Minibinder design against a tail specific protease domain-containing protein

The target is a tail specific protease domain-containing protein from Bacteria.

Target sequence: MDKATGGRVGYVHIPDMGVAGLNEFVKHYYPQLRKKALIIDVRGNGGGSVSPMIVERLRREIVMFEMSRDTIARPDPDAVLLGPKVCLMNEFSASDGDIFPYRFKKYGLGKLIGKRTWGGVVGIRGSLPLLDGGQLMKPEFAPFGLDGKTWIIEGVGVEPDIYVDNDPAKEFAGIDEQLNKAIVVILDELKTKEVQIPLIPPFPIRVK

Starting binder, 76 residues: SRRVRVRRRRATVRLRRVGATIFVRVRRGRVYVRVSNPHVRSHISFYPVSRRVVFVVVNVRDRRGRYERVVFKVRL

In silico complex, binder last:
């Protein structure tokens, strides 16, 4: 990552949406807050329940800068990475791992790169036997759209904005085509979306 | 992902994160793949690139959602 981006782009892989995933987010996001951009990788993320907590941190907006005694302006709120972001995902991003890319795109956080996600977001508890010996899967948790009419994601997943499939021979050779594309995209976005923290403005002149 | 070259027509790969083992074996030009733990979900894909080389991609997920991916290079 650092060699490919000159140290400007942060990276975090969130392996699931449980405690381990939240810990990985905290471990890698907060030390990287002053990076110019961020790649968030949810490939293989089988879900959980913490995607809202993560999204809320990624979408936080600053409202002002505060003067520091060290002559460095700092944003307020302060725990915010200010630059552009992209999300890596694949067909093994499932459940809350489907929902995170959906939220990411819906809030306009950045582009989705990789492959269509799994499409398995309906929570199921119990099943009812059918007369022919089959089973009815009774959904207990299911997302639907803001229009109140459309069941979302289940059976279709979340489409990437930029489709990239990793060739197995290249992957075996150590080439991550999906990540490489994310790096190209985020560096291109930095050309116009880099956020600079301003210098402290001149102090007002006191009138006698 | 982990990357494994299959030598002497077999490989055994321990997936500590998901508590499973992958067994790969080559016999009479065919590739056999088995995942030991019945409580994990596995997805196995075969990608032949020549008469003698197949890449095998194995994805494994446990009940807690932990995930491992292994790419094998296999000579038939």
């Amino acid at each position: 990552m650092d060699k490919a981006t000159g140290g400007r782009v942060g990276y975090v892989h969130i392996p699931d949406m449980g405690v381990a995933g939240l810990n990985e987010f905290v471990k890698h996001y907060y030390p990287q807050l002053r990076k110019k951009a961020l790649i968030i990788d949810v490939r293989g993320n089988g879900g959980g329940s913490v995607s809202p907590m993560i999204v809320e941190r990624l979408r936080r907006e600053i409202v002002m800068f505060e003067m520091s005694r060290d002559t460095i302006a700092r944003p307020d709120p302060d725990a915010v990475l200010l630059g552009p972001k992209v999300c890596l995902m694949n067909e093994f991003s499932a459940s809350d791992g489907d929902i995170f890319p959906y939220r990411f795109k819906k809030y306009g956080l950045g582009k989705l790169i990789g492959k269509r996600t799994w499409g398995g977001v309906v929570g199921i508890r119990g099943s009812l036997p059918l007369l022919d010996g089959g089973q009815l899967m009774k959904p207990e948790f299911a997302p639907f759209g803001l229009d109140g009419k459309t069941w979302i994601i289940e059976g279709v997943g979340v489409e990437p904005d930029i489709y990239v499939d990793n060739d197995p021979a290249k992957e075996f050779a150590g080439i991550d085509e999906q990540l490489n594309k994310a790096i190209v995209v985020i560096l291109d976005e930095l050309k116009t979306k880099e956020v600079q923290i301003p210098l402290i403005p001149p102090f007002p002149i006191r009138v006698k | 992902s982990r990357r494994v070259r299959v030598r002497r027509r077999r490989a055994t790969v321990r997936l500590r994160r998901v508590g499973a083992t992958i067994f790969v074996r080559v016999r009479r030009g065919r590739v056999y793949v088995r995942v030991s733990n019945p409580h994990v979900r596995s997805h196995i894909s075969f990608y032949p690139v020549s008469r003698r080389v197949v890449f095998v991609v194995v994805n494994v997920r446990d009940r807690r959602g932990r995930y491992e991916r292994v790419v094998f290079k296999v000579r038939l």

The structures and the effects of every substitution were computed from modelled interfaces, not measured by experiment.

1. With H43S, F55Y and N59P in place, the binder appears to underperform the incumbent, here the starting design, by a wide margin. All three positions are on the binder's strands: H43 on strand 5, F55 and N59 on strand 6. In the incumbent, H43 and N59 both rested against the target's F92, while F55 covered P168, A169 and F172. The prediction for the new design settled on no reliable pose, so its contacts can't be read. Proline fits poorly within a strand, so N59P may have contributed, but the three changes came together and none can be singled out. The starting design was kept.

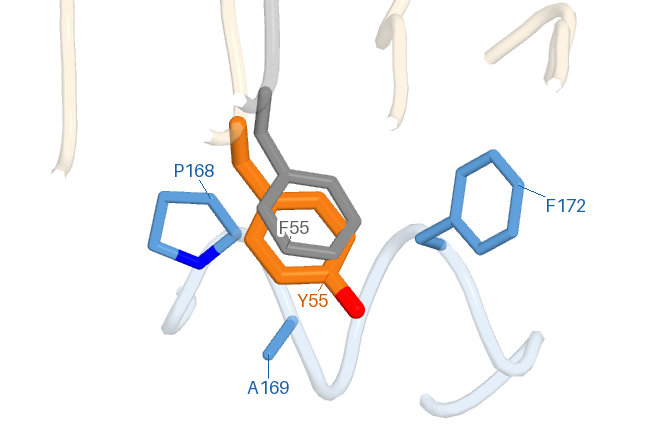
Close-up of F55Y with target residues P168, A169 and F172; the old side chain is gray, the new one orange and the target's residues blue. Dashes in these pictures mark polar contacts in a single prediction; only those that persist from model to model count as bonds in the text.

2. Scoring S1K and F55T together suggests much poorer binding to the target. S1, in the loop at the binder's start, hydrogen-bonded to the target's E171, and F55 on strand 6 lay against P168, A169 and F172. Lysine's positive charge would in principle suit the acidic E171. Threonine, however, is much smaller than phenylalanine and has no aromatic ring, so it probably offered too little surface to that greasy patch. The modelled complex was again too uncertain to show what either new side chain touched, and the pair can't be separated. The incumbent stayed as it was.

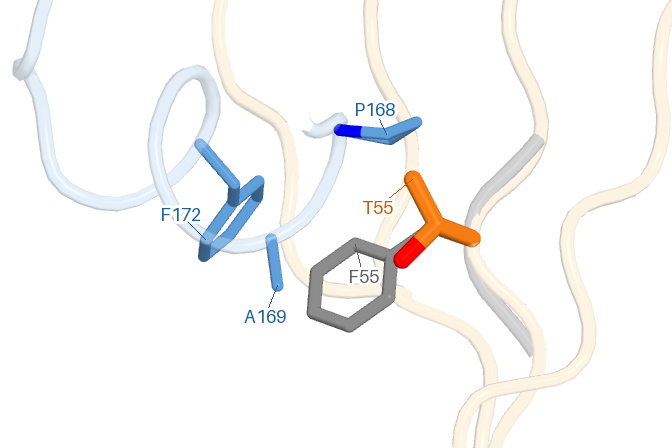
Close-up of F55T, with the variant laid onto the earlier design's pose, and target residues P168, A169 and F172.

3. F55W and K73F, when placed in the incumbent, unfavorably shifted predicted binding to the target, and the shift was large. F55 was the broad contact on strand 6, touching P168, A169 and F172; K73, on strand 7, lay along F172. Both substitutions put a large aromatic side chain beside the target's own hydrophobic residues, which might look attractive on paper. No dependable placement came out of the modelling, however. One possible reason is size: tryptophan is considerably bulkier than phenylalanine and may not have fitted the same space. K73F also gave up a positive charge, so the blame can't be assigned. Neither change was carried forward.

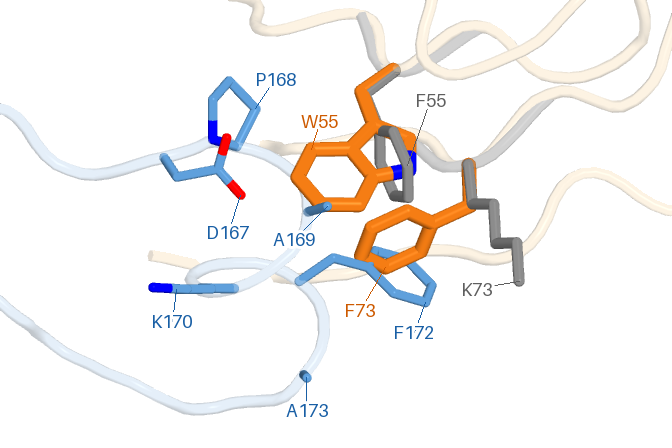
Close-up of F55W and K73F, with the variant laid onto the earlier design's pose, and target residues D167, P168, A169, K170, F172 and A173.

4. Applied to this binder, R3K, R61H and R69I are together predicted to be strongly detrimental to binding the target. These arginines sat on three different strands. R3, on strand 1, lay against F172 and G174. R61, on strand 6, hydrogen-bonded to the backbone of G44 and F92 and rested on G46. R69, on strand 7, formed a salt bridge with E171. Isoleucine has no charge with which to replace that salt bridge, which is a likely part of the loss. R3K was the mildest change, since it kept the positive charge. The new interface was not modelled with confidence, and the three effects remain entangled. The starting design remained the incumbent.

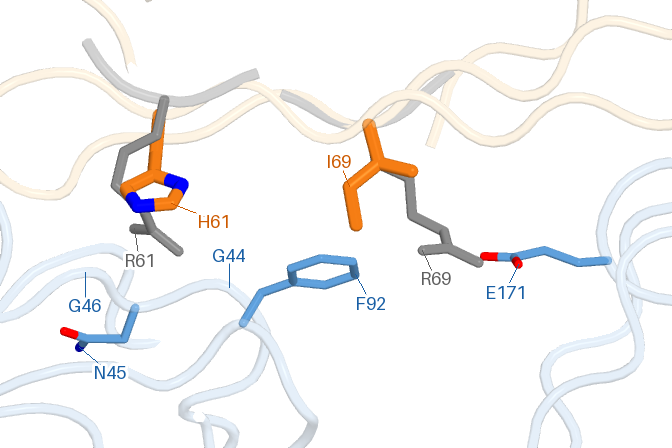
Close-up of R61H and R69I with target residues G44, N45, G46, F92 and E171.

5. With Y47F and Y67I in place, the binder appears to underperform the incumbent by a wide margin. Y47, on strand 5, sat against the target's P168, and Y67, on strand 7, covered G44 and F92. Y47F kept the ring and removed only the hydroxyl, whereas Y67I removed both. Losing the aromatic face opposite F92 may well have hurt, although the pose was too doubtful to confirm it. The design doesn't show whether Y47F was harmful by itself. Both tyrosines were retained.

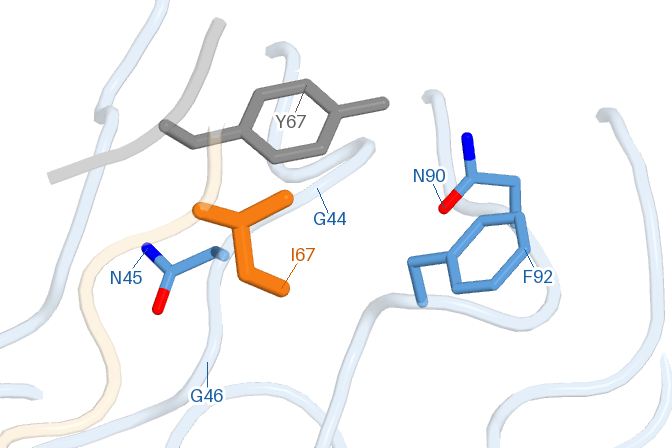
Close-up of Y67I with target residues G44, N45, G46, N90 and F92.

6. Scoring Y47L, V57F and R61L together suggests much poorer binding to the target. Y47 on strand 5 and V57 on strand 6 both touched P168, while R61 on strand 6 hydrogen-bonded to the backbone of G44 and F92 and rested on G46. The new set was more hydrophobic overall, but leucine at 61 can neither carry a charge nor form a side-chain hydrogen bond, which probably suited this glycine-rich, polar stretch badly. The complex could not be placed reliably, and the separate contributions of Y47L and V57F are unknown. The incumbent was unchanged.

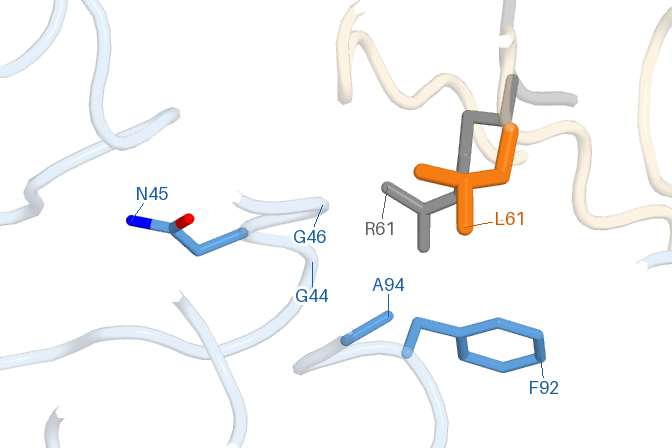
Close-up of R61L with target residues G44, N45, G46, F92 and A94.

7. S45R and F55Y, when placed in the incumbent, favorably shifted predicted binding to the target. S45, on strand 5, had no lasting contact with the target, and neither did the arginine that replaced it. At 55, on strand 6, tyrosine held the same three neighbors as phenylalanine had: P168, A169 and F172. It kept the aromatic ring and added a polar hydroxyl. The listed contacts were therefore the same before and after and don't explain the gain, nor can it be divided between the two changes. The result does show that F55Y is compatible with a good predicted interface. Both substitutions were carried forward, making this the new incumbent.

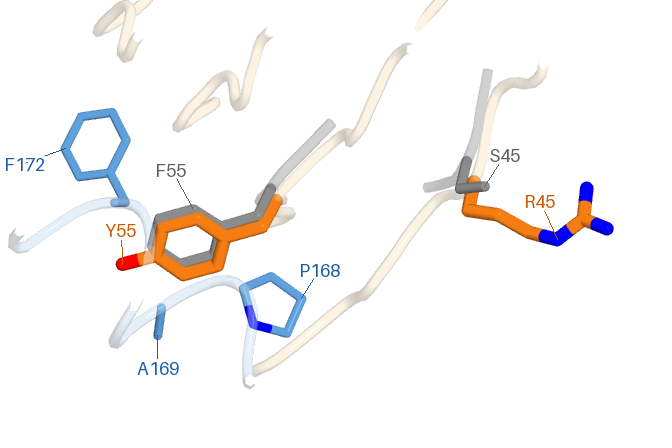
Close-up of F55Y and S45R with target residues P168, A169 and F172.

8. Applied to this binder, R41H, F46Y and V49A are together predicted to be beneficial for binding the target. All three lie on strand 5, and none of the original residues had a steady contact with the target. After the change, H41 rested against W118, while Y46 and A49 still touched nothing consistently. A plausible reason for the gain is the new pairing of histidine's aromatic ring with the tryptophan. F46Y and V49A may have helped indirectly, but the contacts give no evidence either way. All three were kept, on top of S45R and F55Y.

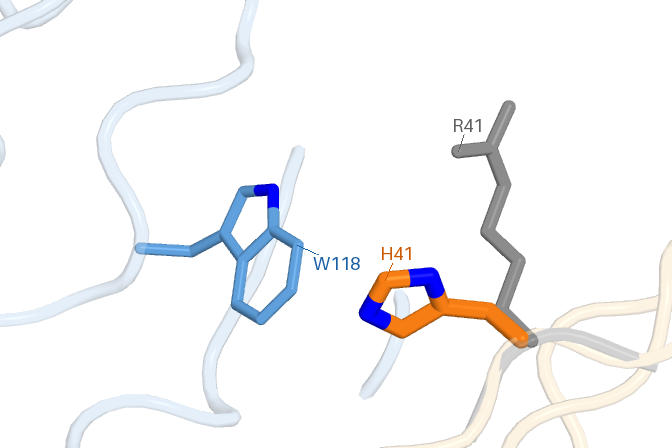
Close-up of R41H with target residue W118.

9. With H43D and D62S in place, the binder appears to outbind the incumbent. Residue 43, on strand 5, stayed against the target's F92 as aspartate, just as it had as histidine. Residue 62, on strand 6, made no steady contact before or after. The visible difference was elsewhere: R45, carried forward from an earlier design, now formed a salt bridge with the target's E91. That pairing of opposite charges probably accounts for some of the improvement, though which of the two substitutions brought it about is unclear. Both were adopted.

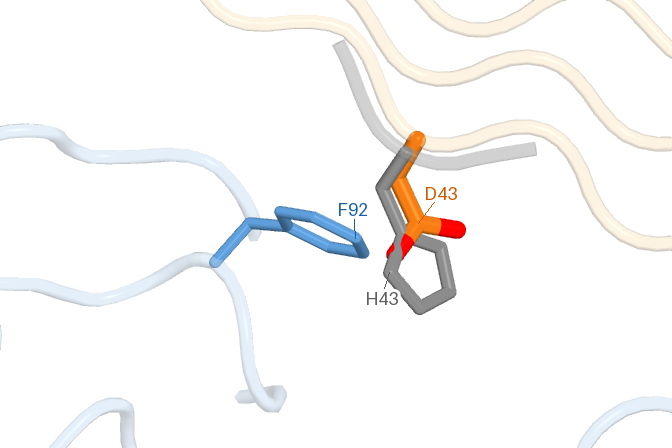
Close-up of H43D with target residue F92.

10. Scoring Y47F and R69Q together suggests much poorer binding to the target. Y47, on strand 5, rested on P168, and R69, on strand 7, held a salt bridge with E171. Glutamine is polar but uncharged, so it could not have maintained that salt bridge, and this is the likelier source of trouble. Y47F again removed just a hydroxyl. Its share can't be isolated, and the modelled pose was not trustworthy enough to help. Y47 and R69 stayed.

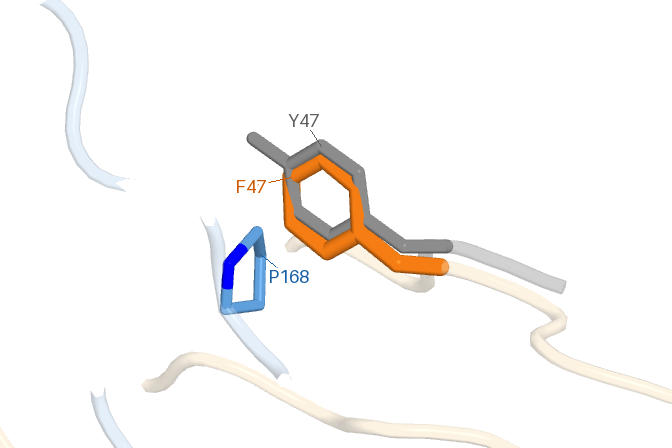
Close-up of Y47F with target residue P168.

11. Y47W, Y67H and K73A, when placed in the incumbent, unfavorably shifted predicted binding to the target by a large amount. This time the pose was clear, and the direct contacts survived: W47 against P168, H67 against G44 and F92, and A73 against F172. Around them, R61 lost its hydrogen bond to the backbone of F92, while G65 gained a backbone-to-backbone hydrogen bond with G46. Keeping the same neighbors was evidently not enough. Alanine is much smaller than lysine and uncharged, so it may have covered F172 less well, but the three changes can't be ranked. None was kept.

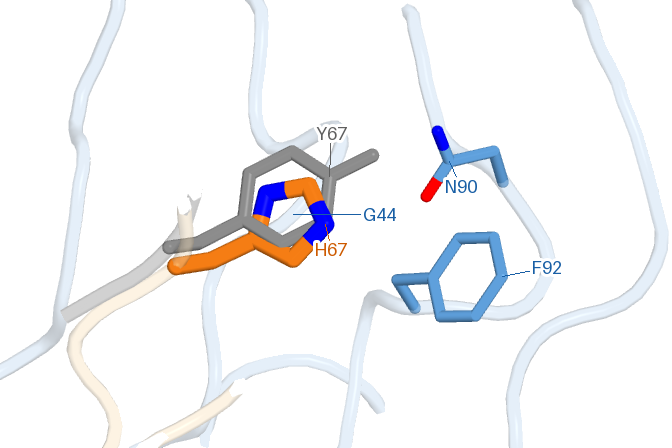
Close-up of Y67H with target residues G44, N90 and F92.

12. Applied to this binder, V57L and V71A are together predicted to be detrimental to binding the target, though less severely than the large losses before them. On strand 6, V57 had only grazed P168, and the longer leucine made fuller contact. On strand 7, V71 had lain against E171 and F172; the smaller alanine lost E171 and kept only a light touch on F172. R3 also gained a hydrogen bond to the backbone of F172, and R45 pressed closer to E91. The lost coverage at 71 probably outweighed these gains, although V57L can't be cleared. The incumbent held.

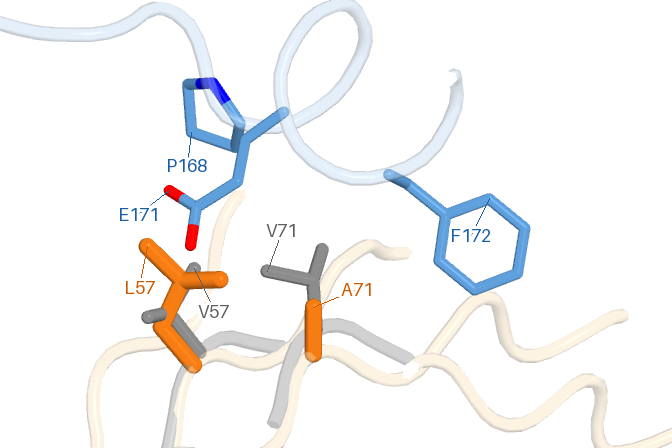
Close-up of V71A and V57L with target residues P168, E171 and F172.

13. With Y47A and V57I in place, the binder appears to underperform the incumbent by a wide margin. On strand 5, A47 still reached P168, but with far less side chain than tyrosine. On strand 6, I57 made a firmer contact with the same proline than valine had. The salt bridge between R45 and the target's E91 disappeared. Shrinking a large aromatic residue to alanine is the likelier cause, yet the two changes were not tested apart. Neither was carried forward.

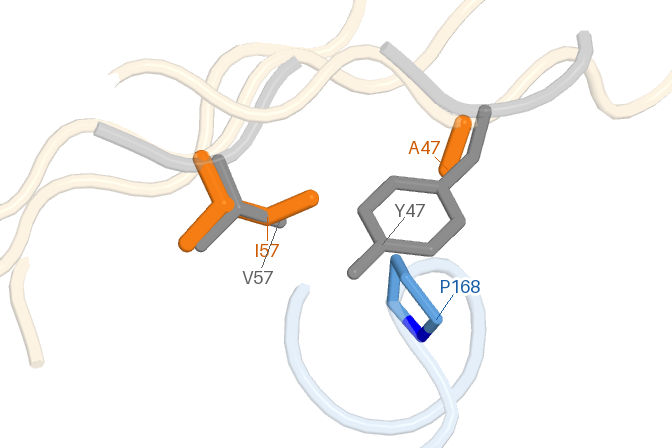
Close-up of Y47A and V57I with target residue P168.

14. Scoring R3L and F72L together suggests essentially unchanged binding to the target. On strand 1, L3 remained against F172, as R3 had been. On strand 7, F72 had only brushed F172, and L72 lost even that. Leucine's hydrophobic side chain can plausibly replace the part of arginine that lay along F172, so the charge at position 3 may matter little. Without a predicted gain, the incumbent was retained.

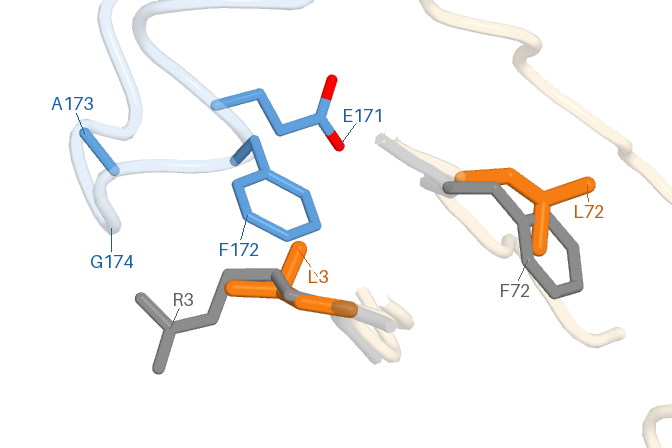
Close-up of R3L and F72L with target residues E171, F172, A173 and G174.

15. R61K, G65A and K73R, when placed in the incumbent, left predicted binding to the target about where it was. On strand 6, R61 had rested on G46 and F92 and hydrogen-bonded to the backbone of F92; K61 gave up those contacts and lay against W118 instead. On strand 7, A65 settled against G46 and G47, where G65 had only skimmed P15, G44 and G46, and R73 stayed on F172 as K73 had. All three changes preserved charge or added little bulk, which may be why the losses and gains roughly balanced. They were not adopted.

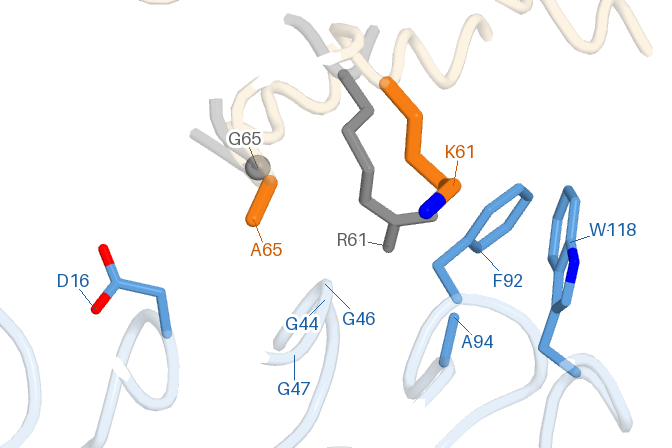
Close-up of R61K and G65A with target residues D16, G44, G46, G47, F92, A94 and W118.

The best design overall was therefore the one completed by H43D and D62S. It also carries R41H, S45R, F46Y, V49A and F55Y, and its predicted binding is far better than that of the starting design.

Final binder: SRRVRVRRRRATVRLRRVGATIFVRVRRGRVYVRVSNPHVHSDIRYYPASRRVVYVVVNVRSRRGRYERVVFKVRL

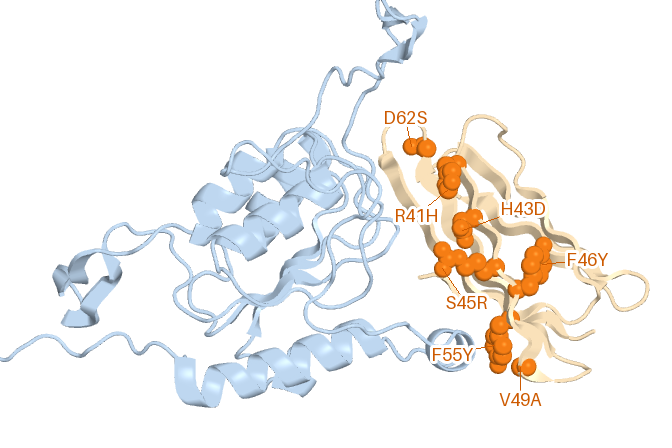
The whole final complex, with the target pale blue, the binder pale orange, and the side chains that differ from the start shown as orange spheres.

What this target wants from a binder

The predictions favor an aromatic residue of moderate size at binder position 55, facing the target's P168, A169 and F172. Tyrosine served well there, while threonine and tryptophan appeared only in designs that lost heavily. Tyrosine is also the safest choice at 47, against P168, and at 67, against G44 and F92. Every replacement tried at either position came in a losing group, although always with other changes.

Charge matters around the rim. Arginine at 69 pairs with E171, and both uncharged replacements accompanied large losses. Arginine at 45 can pair with E91, though K115 is close enough to offset some of the benefit. At 61, arginine or lysine looks acceptable, whereas histidine and leucine came with losses. At 73, lysine or arginine seems preferable to phenylalanine or alanine.

Histidine at 41 offers a ring to W118, and aspartate at 43 sits acceptably beside F92. Valine at 71 appears worth keeping for E171 and F172. Position 3 tolerates leucine, so it is a reasonable place for variation. At 57, larger hydrophobic residues touched P168 more fully in two designs without a predicted benefit.

The substitutions to avoid are those that shrink the aromatic contacts, remove the charge facing E171, or put proline into strand 6, though that last caution rests on a single grouped design. A retained contact is also no guarantee: several designs touched the same target residues and were still predicted to bind far less well.